Student: The target is a cupin domain from Actinomycetes: MSINVVPPGGGETLDQGRGIRVRILEDGTHTQRRLGLALIQLAPGSPGVSAHVHRRHEETFFVLSGAVRFGTGSDTLTAAPGTLITVPIGTPHSFANPDADAEASFLFTTTPDLFIGYFRDMADLGPDDQTPQAVAEIMANYATDPYHPGHTLNNPHGRTR

The starting minibinder is: HDHEEEEEQRKEDLEELIRELEEEIEELEELLEELEKEAEDDGDDEELKELMEEVEEMIERARFRLRVLKALLDNGEIPIVI

Folding the sequences together gives this model.
Amino acid sequence: MSINVVPPGGGETLDQGRGIRVRILEDGTHTQRRLGLALIQLAPGSPGVSAHVHRRHEETFFVLSGAVRFGTGSDTLTAAPGTLITVPIGTPHSFANPDADAEASFLFTTTPDLFIGYFRDMADLGPDDQTPQAVAEIMANYATDPYHPGHTLNNPHGRTR
Amino acid sequence: HDHEEEEEQRKEDLEELIRELEEEIEELEELLEELEKEAEDDGDDEELKELMEEVEEMIERARFRLRVLKALLDNGEIPIVI
């Protein structure tokens, strides 16, 4: 088989909390782990994802509907439908849907696919098992860590003026 | 007050985990130093080179876990990332 087809409405849907729903469309198995791809939906008013860094993969976000507020370390921008955001390896980012009345959605890619499995590992973790140890282990498995402005990881002088 | 007691216990638990992980990293770093000294004498040993790479990976994973635990101590929230 040389072509794989995911029909409309297909894929694997996982709830990540905070009004974030991920629908995995390509989990890398058909691309020899070169590309993972998911549709991400943010409920109205979703606080979205915390600021963080990926050390081994890049991501793209193509906005399909609504508006997405992206954080880029020290700056923010509001991305309208048709906007592409590319997050290189090692680049801090966060996003949210501040619109209390409308959903937002985007197509998400990861290259190489070193990250799609994160969504499953987090979903497999029951609410009572989301201990600091379990979450830290999963994030480490995917070379991903939190980003906090002013910590030595991203600013050797520690200034936020 | 029940929230205050739970938060104090959570912080103590996190601080203990952080201390334990810092000790693990120190032990791994000492092991890597020993392997590096051994490699100065036998730089073509492929088994030694593979072991050094494995230990380096263990240190990197432990450092990622440490950063997450410290962020939880500072913020109190489990991060959600994509």

Tutor: Every structure and binding effect here comes from computer modelling, with nothing measured.

Student: Does the binder swap R67->H enhance affinity, reduce it, or leave it alone?

Tutor: It is predicted to reduce affinity. R67, on the binder's second helix, forms a salt bridge with target D145 while lying near the like-charged target R55. With histidine, the binder cannot be placed reliably, so the cause is unclear. The starting design remains the baseline.

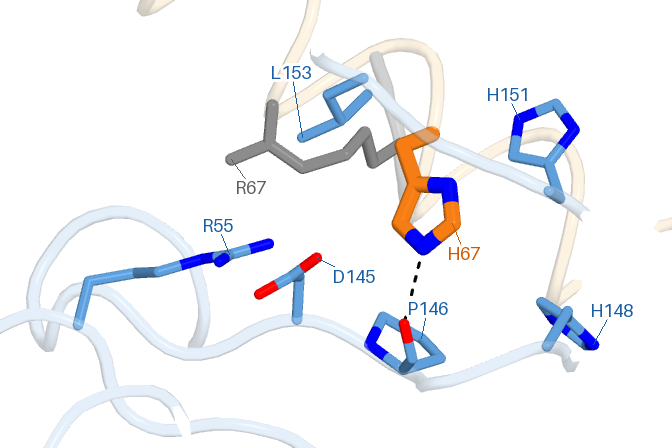
R67->H near target R55 and D145, with the old side chain gray, the new one orange and target residues blue. In every panel, a dashed line is a polar contact in that particular model; the description keeps to bonds found in a majority of the models.

Student: Is I80->K favourable or unfavourable for binding?

Tutor: Unfavourable, by prediction, so I80 stays. In the binder's terminal loop, it rests against target R18 and makes a backbone hydrogen bond with target S50. The lysine design has no dependable modelled arrangement, though repulsion from the positive R18 is a plausible problem.

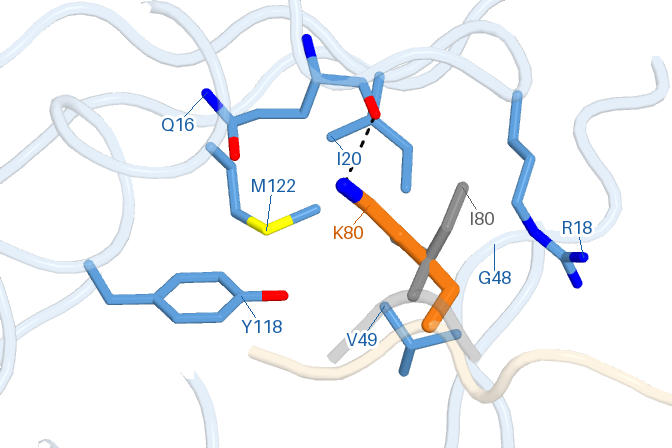
I80->K beside target Q16, R18 and I20.

Student: Would R67->N make the binder better?

Tutor: Probably, yes; the prediction improves, and this design becomes the baseline. Asparagine replaces the salt bridge to target D145 with a hydrogen bond, touches target L153 and hydrogen-bonds to the backbone of target N154. A small neutral amide may suit this spot because it engages D145 without putting positive charge beside target R55.

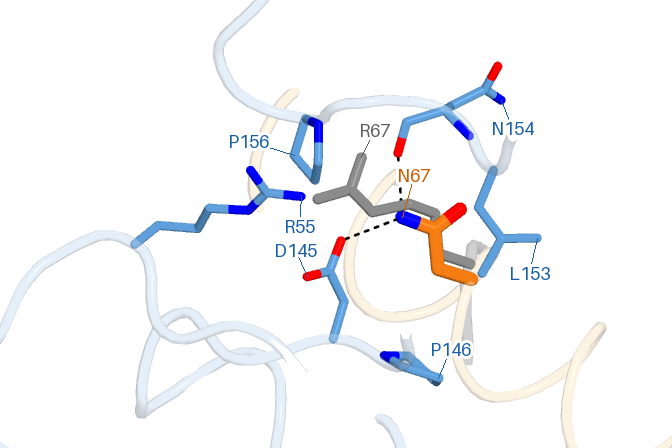
R67->N among target R55, D145, L153 and N154.

Student: How would you classify I80->L: affinity-enhancing, affinity-reducing or neutral?

Tutor: Neutral in the model, so the baseline stands. Leucine keeps the contact with target R18 and the backbone pairing with target S50, and also reaches target Q16 and Y118. Next door, binder V81 gains target F115 but loses target M139. These shifts may offset one another.

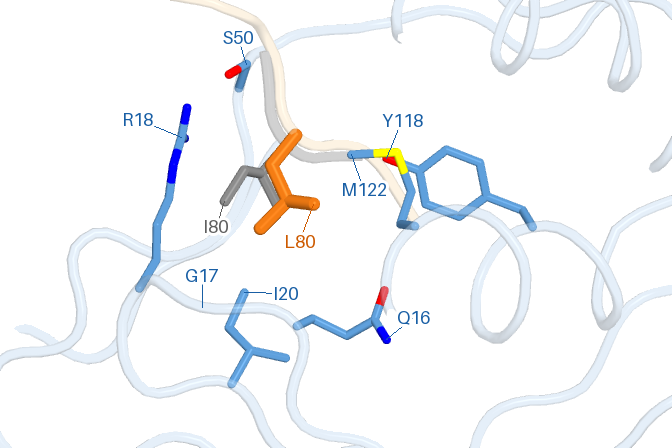
I80->L with target Q16, R18, S50 and Y118.

Student: Is F64->V favourable for binding, or unfavourable?

Tutor: It is computed to be favourable, and joins N67 in the baseline. On the binder's second helix, F64 spreads across target R55, A140, A143, T144, D145 and P156. Valine keeps R55, A140 and D145, while binder E60 comes to lie against R55. Perhaps the ring is too bulky for this partly polar surface, and a compact side chain lets the helix sit more comfortably.

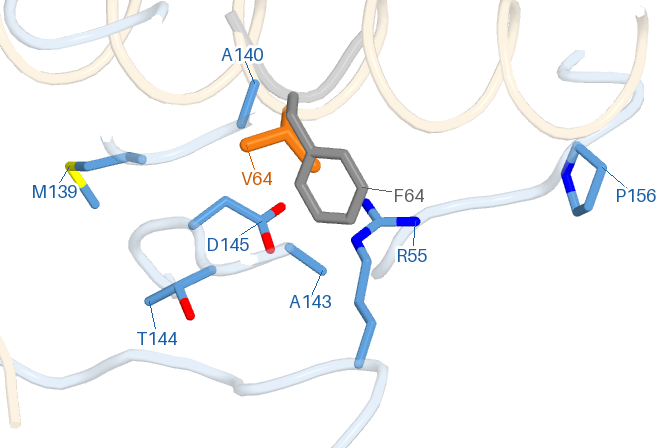
F64->V facing target R55, A140 and D145.

Student: Would E26->D improve the binder?

Tutor: Probably not; predicted binding looks unchanged, and E26 is retained. Neither side chain has a lasting contact with the target from this spot on the first helix, so shortening it while keeping its charge presumably matters little.

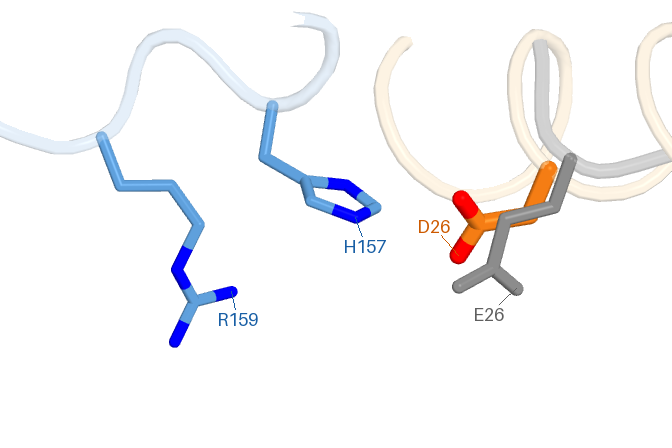
E26->D with target H157 and R159.

Student: Is the L14->F design affinity-enhancing, affinity-reducing or neutral?

Tutor: Affinity-reducing, according to the prediction, so it is dropped. L14, on the binder's first helix, leans on target P132, and phenylalanine does the same. The contacts don't explain the loss, although a larger, rigid ring may be harder to accommodate.

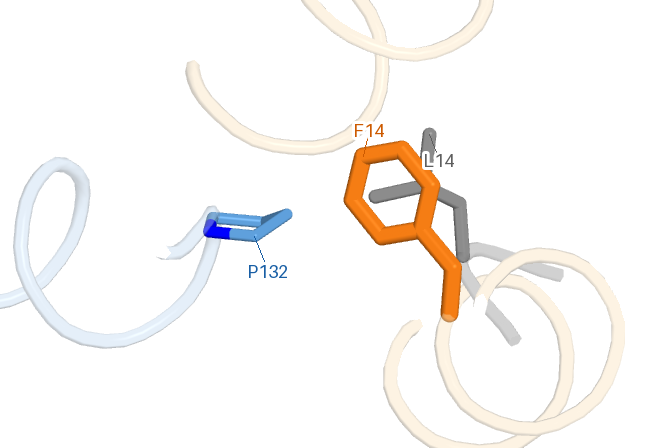
L14->F next to target P132.

Student: Does V81->S favour or disfavour binding?

Tutor: It is predicted to be strongly unfavourable, and V81 stays. This loop valine nestles among target H52, Y118, M139 and T144. Serine packs against only H52, though its backbone hydrogen-bonds to Y118. The backbone bond between binder I80 and target S50 also disappears. A small polar group probably leaves this largely hydrophobic recess underfilled and unsettles the loop.

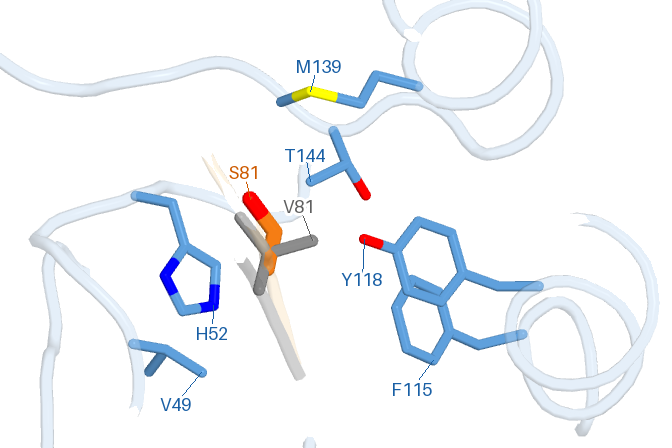
V81->S among target H52, Y118, M139 and T144.

Student: Would V68->L give a better binder?

Tutor: Probably not; it looks far worse in the model and is set aside. V68, on the second helix, sits against target A136 and M139. Leucine additionally reaches target V135 and P146, but binder L14 and L17 lose touch with target P132 and Q133. That suggests the longer side chain acts as a wedge, lifting the first helix away.

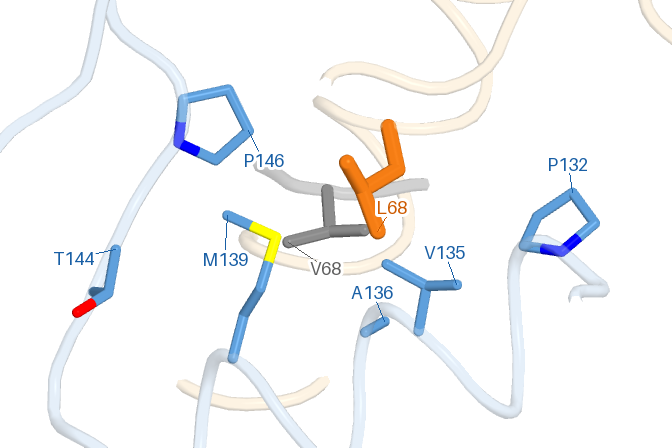
V68->L facing target V135, A136, M139 and P146.

Student: Does R61->H raise affinity, lower it, or do neither?

Tutor: It is expected to raise it, so the baseline now carries H61, V64 and N67. On the second helix, R61 touches target A140, hydrogen-bonds to target N141 and forms a salt bridge with target E137. Histidine gives up only the salt bridge, and binder R65 now packs against E137. One reading is that a shorter side chain serves N141 while leaving room for R65.

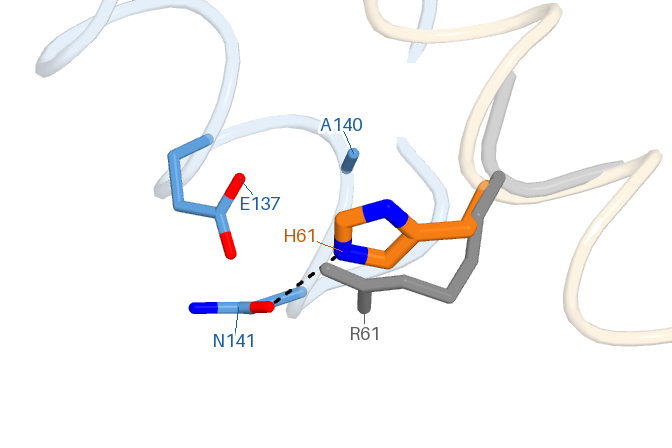
R61->H near target E137, A140 and N141.

Student: Is I80->V favourable or unfavourable?

Tutor: Neither; the prediction is neutral, and the baseline keeps I80. Valine preserves both the contact with target R18 and the backbone hydrogen bond to target S50. Since isoleucine, leucine and valine fare alike, the exact aliphatic shape seems unimportant here.

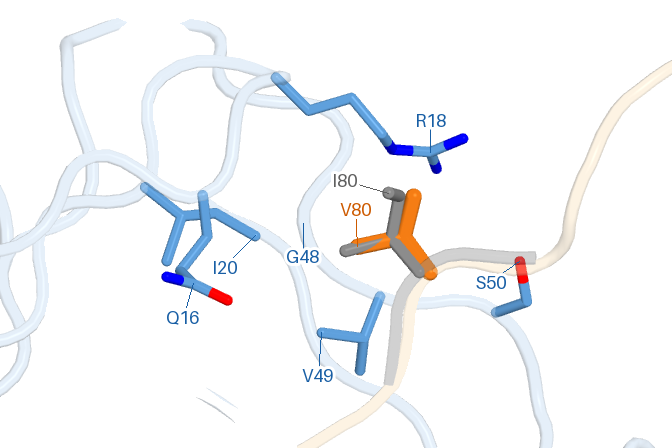
I80->V beside target R18 and S50.

Student: Would H61->Y make the binder better?

Tutor: Probably not; computed binding is worse, so H61 remains. Tyrosine touches target A140 and N141 but lacks the hydrogen bond to N141 that both histidine and arginine make. Its hydroxyl, at the far end of a larger ring, may be poorly placed to supply it.

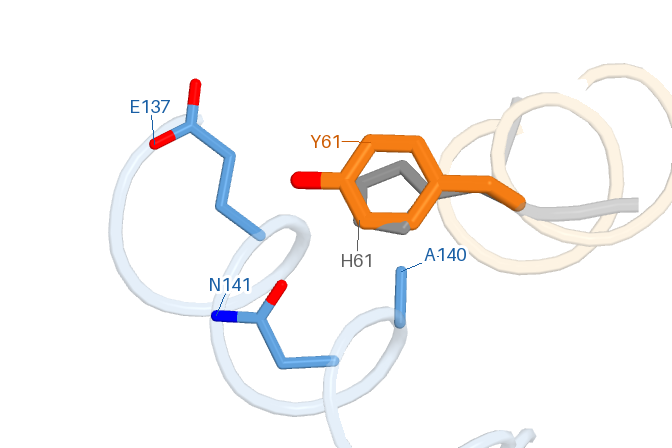
H61->Y near target E137, A140 and N141.

Student: Would you class L32->F as enhancing, reducing or neutral for affinity?

Tutor: Neutral, as modelled, and it isn't carried forward. L32, on the binder's first helix, only grazes target R159, whereas phenylalanine lies against target H157. That contact may be too peripheral to add much.

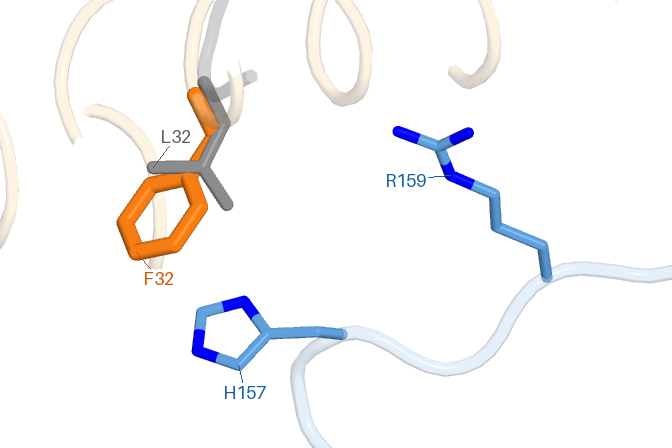
L32->F with target H157 and R159.

Student: Is R65->N favourable or unfavourable for binding?

Tutor: Unfavourable in the prediction, so R65 is kept. From the second helix, arginine lies along target A136, E137 and A140 and pairs its charge with E137. Asparagine still touches both alanines but offers E137 only a hydrogen bond. Arginine's reach and charge probably both help, especially with binder position 61 no longer providing a salt bridge.

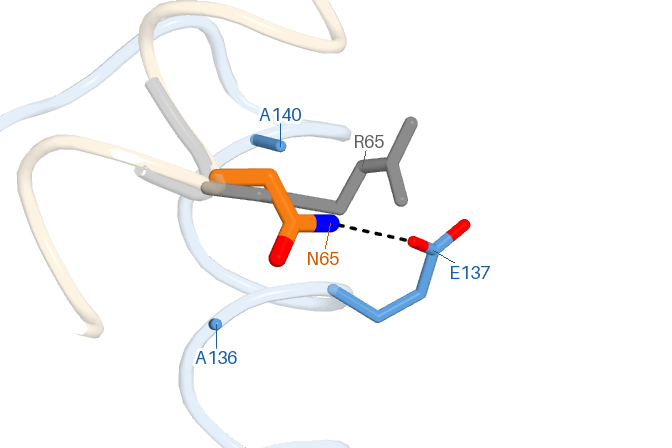
R65->N facing target A136, E137 and A140.

Student: With H61 now in the baseline, would V68->L improve the binder?

Tutor: Probably not; it is again predicted to be far worse, and V68 stays. Valine fits against target A136, M139 and P146. This time the leucine design has no trustworthy placement, so its contacts can't be read, but the outcome is consistent with a tight limit on size.

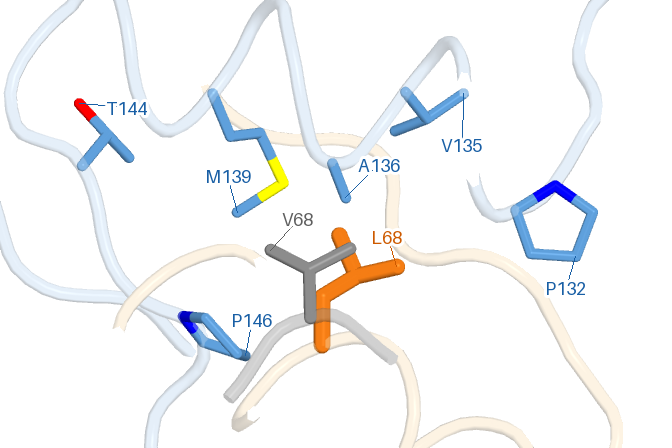
V68->L with target A136, M139 and P146.

Student: Which design is best overall?

Tutor: The one combining R67->N, F64->V and R61->H. Its predicted binding is far better than the starting design's, and its interface is modelled with confidence.

Its sequence is: HDHEEEEEQRKEDLEELIRELEEEIEELEELLEELEKEAEDDGDDEELKELMEEVEEMIEHARVRLNVLKALLDNGEIPIVI

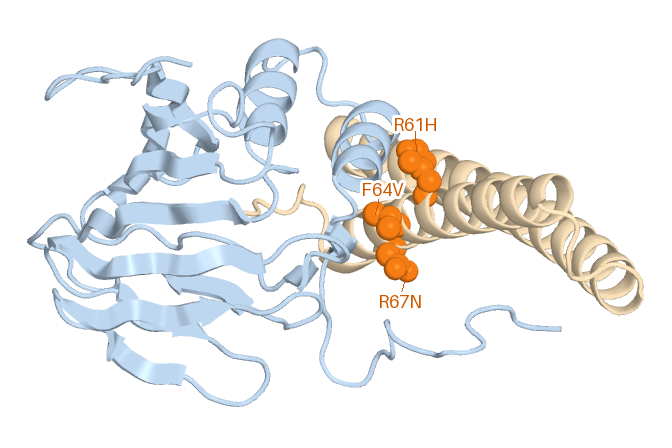
The whole final complex, with the target pale blue, the binder pale orange and side chains that differ from the start as orange spheres.

Student: So what does this target want from a binder?

Tutor: Along the binder's second helix, the predictions favour compact valines at 64 and 68, histidine at 61 to hydrogen-bond with target N141, asparagine at 67 to do likewise with target D145, and arginine at 65 to pair with target E137. On the first helix, they prefer leucine to phenylalanine at 14, against target P132.

In the binder's loop, they favour an aliphatic residue at 80, its backbone paired with target S50, and a hydrophobic valine at 81. Binder I82 is modelled among target I40, V49, F95, F108 and F119, with its backbone hydrogen-bonded to target H52, H54 and H93. It looks like an anchor, although no swap tests that.

The predictions argue against large rings at binder positions 14, 61 and 64, asparagine at 65, histidine at 67 and lysine at 80, and most strongly against leucine at 68 and serine at 81. Matching side-chain size and polarity to each site appears to matter more than adding contacts.